The surface that this antibody Fv covered on its target, a bacterial MarR family transcriptional regulator, was mostly helical. It combined leucine-rich patches with a stretch of charged side chains and took in a short strand.

Target sequence: MAVGLQPSRLLAAHLQMERQEGLTLFKLTADAQARLEDLLVRLKGVGLTSEEQAELDAMAELDRIFTYINAQLALAQGQASGP

Starting Fv: VH: QVQLVESGGVVVQPGGSLRLSCAASGFNFGDYEMHWVRQAPGKGLEWVSLISGSGSTTHYSDSVKGRFTISRDNSKNSLYLQMNSLRTEDTALYYCAKDDFFFQGGYYFDAWGQGTLVTVSS VL: QSVLTQPPSASGTPGQRVTISCSGSSASIEYNDVNWYQHLPGTAPKLLIYSNNKRPSGVPDRFSGSKSGTSASLAISGLQSEDEADYYCAAVDSSGLTVFGGGTKLTVL

Folding the sequences together gives this model.
Amino acid sequence: MAVGLQPSRLLAAHLQMERQEGLTLFKLTADAQARLEDLLVRLKGVGLTSEEQAELDAMAELDRIFTYINAQLALAQGQASGP
Amino acid sequence: QVQLVESGGVVVQPGGSLRLSCAASGFNFGDYEMHWVRQAPGKGLEWVSLISGSGSTTHYSDSVKGRFTISRDNSKNSLYLQMNSLRTEDTALYYCAKDDFFFQGGYYFDAWGQGTLVTVSS
Amino acid sequence: QSVLTQPPSASGTPGQRVTISCSGSSASIEYNDVNWYQHLPGTAPKLLIYSNNKRPSGVPDRFSGSKSGTSASLAISGLQSEDEADYYCAAVDSSGLTVFGGGTKLTVL
């Protein structure tokens, strides 16, 4: 059974929050971003091992999760201003 | 040279089932996320589903969730779409598409197939 | 809600500049990259612009993209008859998944 990347492990190593123009946004850490870039270089070159592919899959899913959360935060801030 | 070739589109009745295939070549298929995108007659493009390179993660549009299942067989460089409980609004040209990863909260489709036509009619 | 809105049609004469708009939201266009696809009837769709304003190899520099706030724009300068096609913008929406604009049919007069 492949041990899938669990959300709790991903968050501890890969998540930061950054304030941008009064909004807190969820982003990959600098280390996670550098690792992702390295994986993409390998992808375009020699290809990925199965472990590296699972890592890239997990990072892509994290990016989707952060996009969702950041969108909900932006919507909540807009609605909080009311009429 | 990246090539994607869809097959399996036929005429089918409402409530029926159909499986589409997409044969991939010219890239390390198992390394890339793959997508299905459809276009109903006279309509625009509609994203349908994605599957991660390893196959461990899938996502679906609300219009097909619970009825369609995306899968892949990396040993055969093949992508599949199992379509159940088909409706007339599922009539469309179905495209297989490859994404190219990026860092900024989105992705783009850098290769597409020619499409396979599914017609759902009584 | 996270619908990308394009004009249904546009037109121009050869040699002119045409722009196609794509309106969205903070959750789609403002915070996420916009991509553009060209679709010639009877062929596969083709990536035209990615990451708001970048061109893949093989796409002429008369195609350009831009983004401001919740709106994106595709510009085609030096319009040619082979540019007659459907054009789609795309971005991720508030679900983190791709949504396409409704498409713009460009006619070259």

Every structure and binding outcome here was predicted by modeling, and none was measured. Antibody residues are marked heavy or light and numbered sequentially along each chain; unmarked residues belong to the target.

At the start, heavy D31, Y32, F101 and F103 lay against the target's leucines. Heavy CDR2 hydrogen-bonded to D57 and E61, while heavy E33 and heavy D100 formed salt bridges with R64 and K44, respectively. Light CDR1 met L23, A71 and A74. Each mutant was made from the best design so far, called the template, and compared with it.

The first mutant, light S95Q/G96Y, enlarged two CDR3 residues. The serine had only grazed Y68, and the glycine R64 and T67. Modeling suggested that the Fv lost affinity. No reliable pose emerged, so crowding against the helix was only a possible explanation.

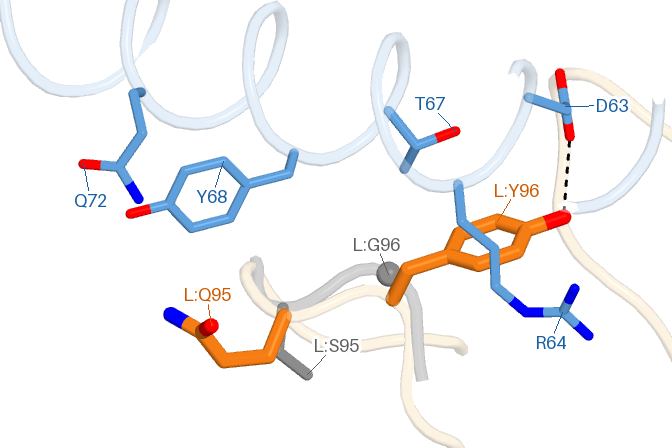
Light S95Q/G96Y near R64, T67 and Y68, with old side chains in gray, new ones in orange and target residues in blue. These views use one predicted model apiece and draw its polar contacts as dashes; the text follows the consensus of the predictions, so the two can differ.

Light S94I/G96W replaced the same glycine and a serine that had brushed Y68, A71 and Q72. Given these edits, predicted binding dropped, and the complex again could not be placed with confidence. Both mutants put an aromatic ring at light 96, hinting that the loop needed glycine's small size or backbone freedom, though neither changed that position alone.

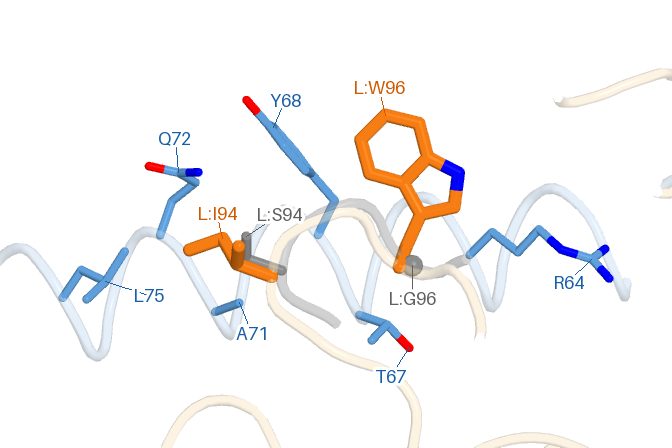
Light S94I/G96W beside R64, T67, Y68, A71 and Q72.

Heavy G30S/T57N changed a glycine at the fringe of Q53 and a threonine resting on E61. Modeled target engagement was comparable to the template's, and the edits were not kept. Serine and asparagine reproduced the old contacts, suggesting that both sites tolerated a modest polar substitute.

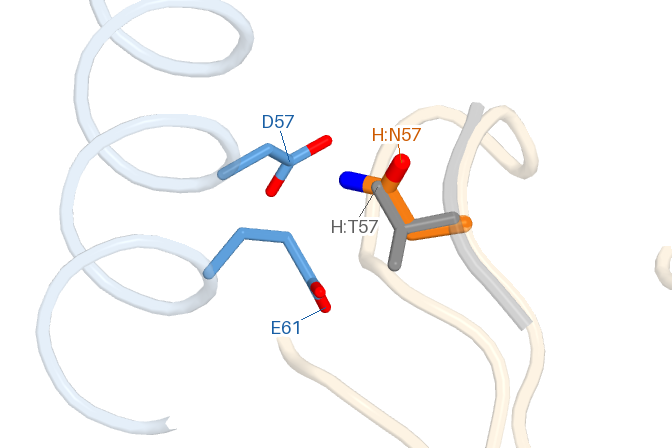
Heavy T57N with D57 and E61.

Next came light E30R/Y31F. The glutamate had no stable partner, and the tyrosine lay against L23 and A74. Predicted affinity was raised, and this mutant became the template. The arginine formed a salt bridge with E21 and hydrogen bonds to the E21 backbone and Q77. The phenylalanine kept the tyrosine's contacts and added Q20 and L25. Reversing a negative charge near E21 and removing a hydroxyl beside leucines both made chemical sense, but their contributions could not be separated.

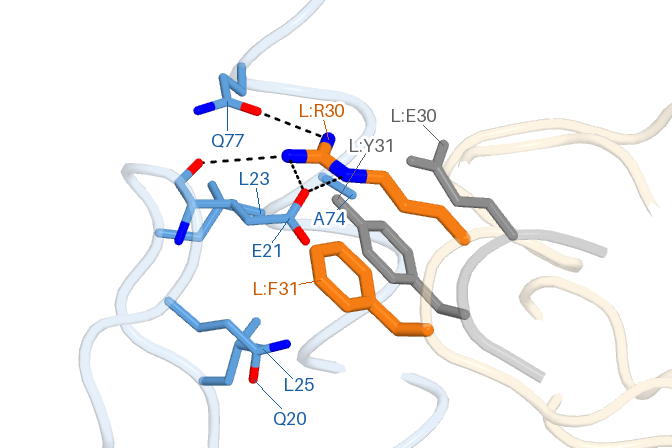
Light E30R/Y31F among Q20, E21, L23, L25, A74 and Q77.

Heavy D31V/light R30D replaced that arginine, along with an aspartate that had touched L43 and L48 and hydrogen-bonded to the L48 backbone and, through its own backbone, to Q53. In predicted binding, the advantage went to the template by a wide margin. The mutant's pose was uncertain. Aspartate at light 30 might have been repelled by E21, and valine at heavy 31 offered no side-chain hydrogen bond.

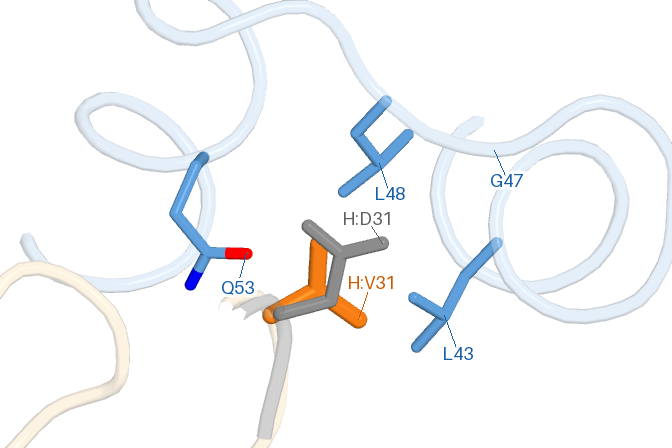
Heavy D31V next to L43, L48 and Q53.

Heavy E33D/light R30Y shortened the acid paired with R64 and exchanged the arginine that held E21 and Q77. Modeling suggested a large loss of affinity and gave no dependable structure. Aspartate kept the charge but, being one methylene shorter, may have fallen short of R64, while tyrosine brought no positive charge to E21.

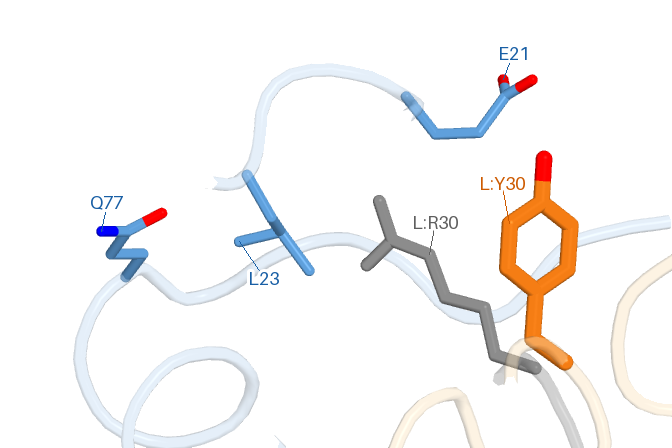
Light R30Y with E21, L23 and Q77.

Heavy F103N/light F31V replaced two phenylalanines. In the template, the heavy one spanned L36, L56, M59, A60 and D63, and the light one covered Q20, L23, L25 and A74. With these edits, computed binding fell. The new contacts could not be established, but polar asparagine and short valine would probably have buried less of these largely nonpolar patches.

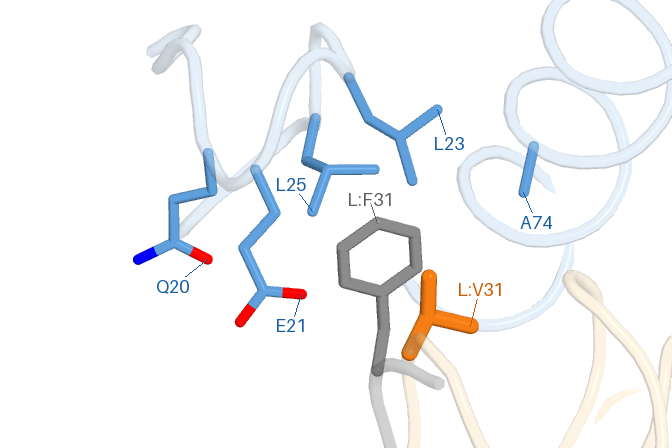
Light F31V facing Q20, L23, L25 and A74.

In heavy Q104V/light R30N, the outgoing glutamine had hydrogen-bonded to Q33 and, by its backbone, to D63, while the arginine had engaged E21 and Q77. Predicted target engagement was sharply reduced, and no trustworthy pose was found. Three different replacements of light R30 had now accompanied large losses. That suggested a preference for its long, positive side chain, although each had come with a heavy-chain edit.

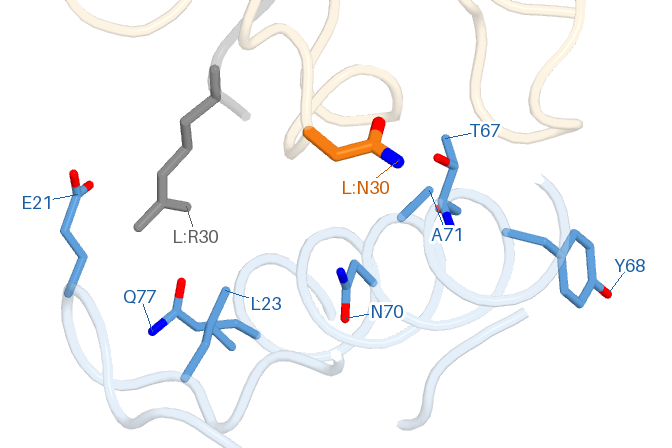
Light R30N laid onto the template's pose, near E21, L23 and Q77.

Light F31E/N32F altered the ring covering Q20, L23, L25 and A74, plus an asparagine that skimmed T67. Relative to the template, expected affinity was lowered. The model left the binding geometry unresolved. Burying a carboxylate against leucines would have been costly, and a ring one position along may have been unable to compensate.

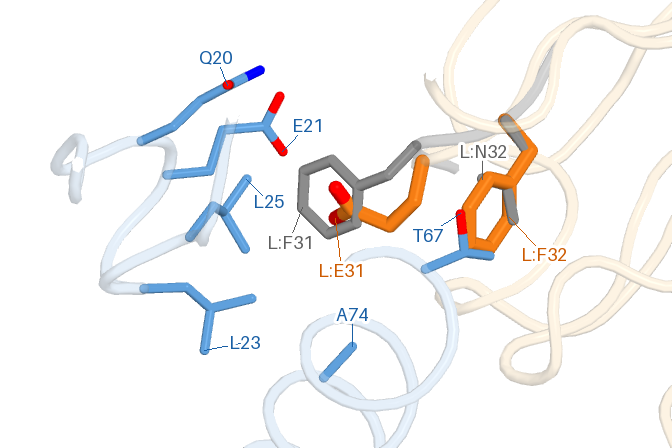
Light F31E/N32F overlaid on the template's pose, with L23, L25, T67 and A74.

Heavy F103H/light L97I changed the phenylalanine reaching from L36 to D63 and a leucine in marginal contact with R64. The predicted comparison favored the template. Histidine only brushed Q33, L36 and D63, isoleucine made no lasting contact, and light R30 lost its bond to Q77. Together with the earlier asparagine, this suggested that heavy 103 needed hydrophobic bulk, which a smaller, polar ring did not supply.

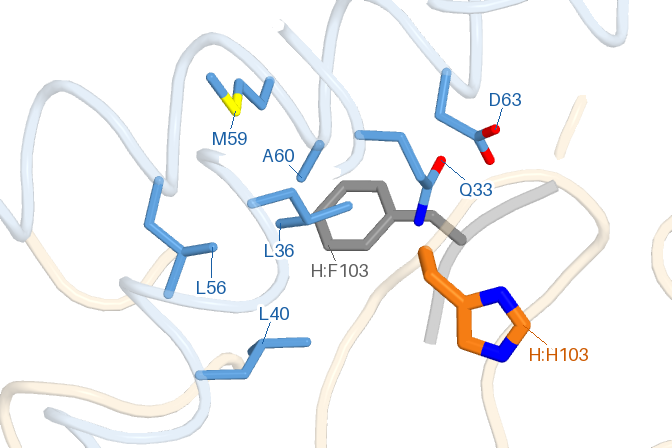
Heavy F103H among Q33, L36, L56, M59, A60 and D63.

Heavy E33D/S54K edited the salt-bridge partner of R64 and a serine that bonded to D57 through both backbone and side chain. According to the model, the Fv lost a great deal of affinity, and its placement was unreliable. Lysine near D57 might have looked attractive, but it may have been too long for such close hydrogen bonding. Heavy E33D, now present in two large losses, was also a suspect.

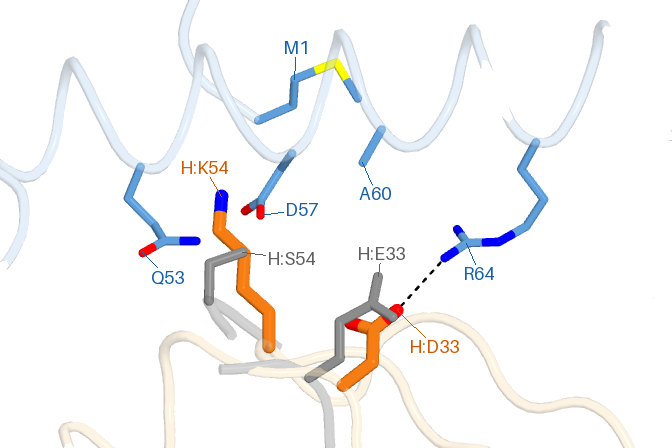
Heavy E33D/S54K with Q53, D57, A60 and R64.

Heavy D31S/light F31L replaced the aspartate beside L43, L48 and Q53 and the phenylalanine over Q20, L23, L25 and A74. Predicted binding rose, and both edits joined the template. Serine gave up L48, kept L43 and the backbone bond to Q53, and added a side-chain bond to Q53. Leucine settled against L25, N70 and A74. Light R30 now leaned on L23 but lost its E21 salt bridge and Q77 bond, so those links were apparently dispensable here. The gain could have come from serine's hydroxyl or from the fit of leucine, which had more reach than the valine tried earlier at light 31.

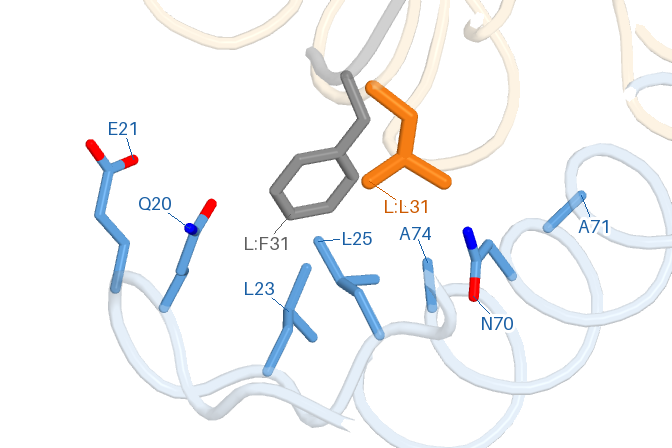
Light F31L beside L23, L25, N70 and A74.

Heavy S54N/light V92A exchanged the serine bonded to D57 and a valine that just reached T67. Modeled target engagement improved, making this mutant the template. Asparagine kept both bonds to D57, and alanine still only grazed T67. Elsewhere, heavy G53 regained a backbone bond to D57, heavy N28 met L43, and heavy F103 traded L56, M59 and A60 for E37. Contacts at the edited sites did not explain the gain, which may have reflected a wider adjustment of the interface.

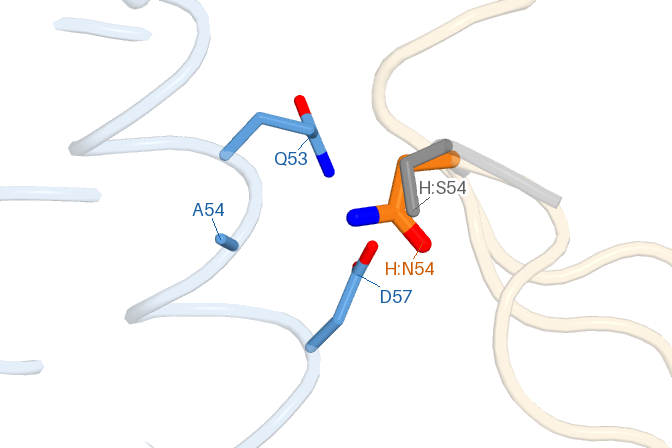
Heavy S54N near Q53, A54 and D57.

In heavy L50F/light A27Y, the old leucine had rested on R64, and the alanine on A71 and L75. Computed affinity was lower than the template's. Both rings kept those partners. Heavy F101 and F103 picked up A60 and heavy Y107 bonded to R64, but heavy G53 lost its D57 bond and heavy F103 left E37. The added bulk may have nudged the Fv out of a better fit, despite the new contacts.

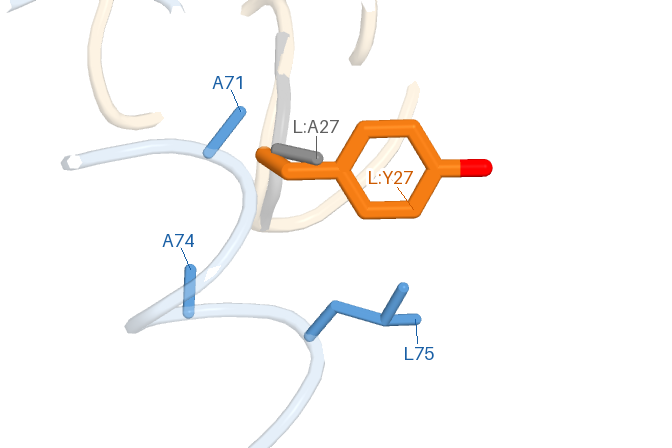
Light A27Y against A71, A74 and L75.

Heavy H59Q/D100E changed a histidine that bonded to E61 and lay against both E61 and R64, and an aspartate by now only loosely touching K44. In predicted binding, the template held a large advantage. Glutamate formed a salt bridge with K44 and heavy F101 gained A60, but glutamine scarcely reached E61. Losing the histidine's contacts plausibly outweighed the new ion pair, since salt bridges often repay little more than the cost of shedding water.

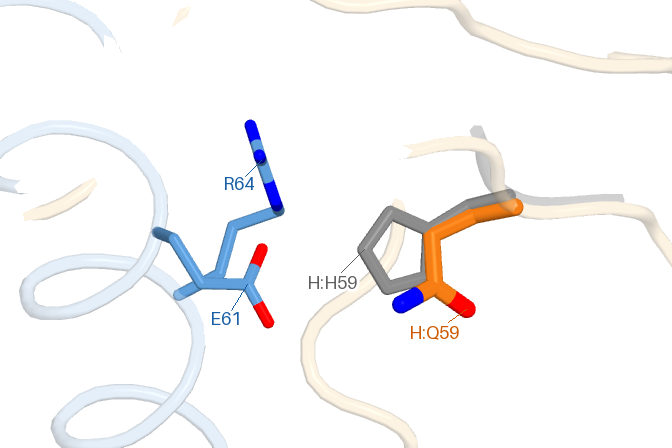
Heavy H59Q with E61 and R64.

Heavy F101L/light A27L replaced a ring seated on L40 and L56 and the alanine against A71 and L75. Modeling suggested that affinity declined. Heavy L101 retained only L40, and light L27 only L75. Heavy F103 also lost E37, light L31 lost N70, and light S94 lost a backbone bond to Q72. Leucine was perhaps too small for one site and too large for the other.

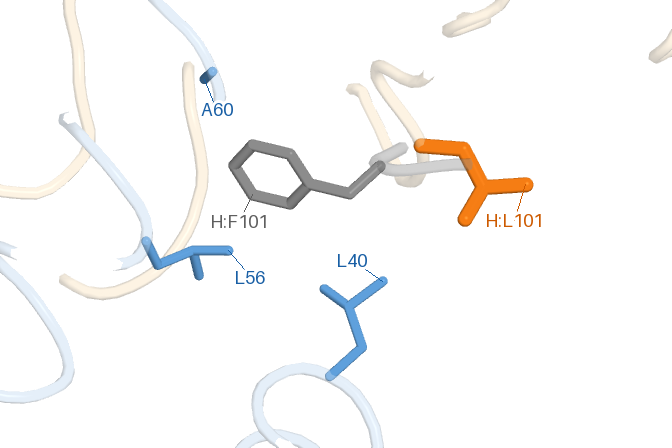
Heavy F101L beside L40, L56 and A60.

The best design overall carried heavy D31S/S54N and light E30R/Y31L/V92A. It was predicted to bind far better than the starting Fv, with moderate confidence in its modeled interface.

Final Fv: VH: QVQLVESGGVVVQPGGSLRLSCAASGFNFGSYEMHWVRQAPGKGLEWVSLISGNGSTTHYSDSVKGRFTISRDNSKNSLYLQMNSLRTEDTALYYCAKDDFFFQGGYYFDAWGQGTLVTVSS VL: QSVLTQPPSASGTPGQRVTISCSGSSASIRLNDVNWYQHLPGTAPKLLIYSNNKRPSGVPDRFSGSKSGTSASLAISGLQSEDEADYYCAAADSSGLTVFGGGTKLTVL

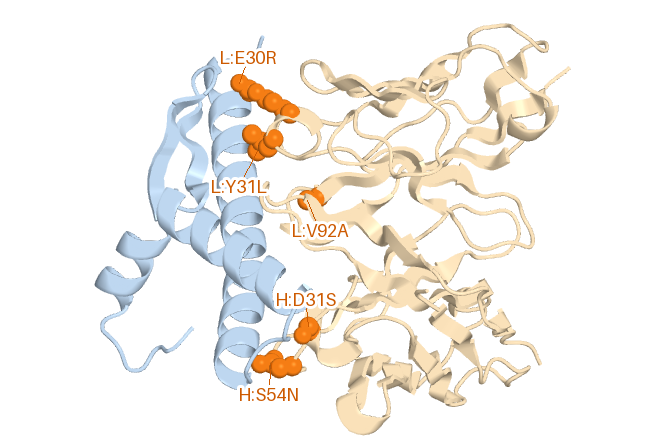
The whole final complex, with the target in pale blue, the Fv in pale orange and side chains that differ from the start as orange spheres.

Because the edits came in pairs, the preferences of single positions remained inferences. Along the target's charged helix, the predictions favored closely fitted polar partners: serine at heavy 31 for Q53, asparagine at heavy 54 and the heavy G53 backbone for D57, histidine at heavy 59 for E61, and glutamate at heavy 33 for R64. On the leucine patches they favored hydrophobic cover, with phenylalanines at heavy 101 and 103 over L36, L40 and L56, and leucine at light 31 against L25. Beside E21 and L23, they favored arginine at light 30.

The predictions weighed against replacing that arginine or heavy H59, shortening heavy E33, or putting lysine at heavy 54. They also disfavored shrinking heavy F101, making heavy 103 polar, and placing a short or charged side chain at light 31. Light A27 and G96, which faced the target's helical surface, appeared best left small.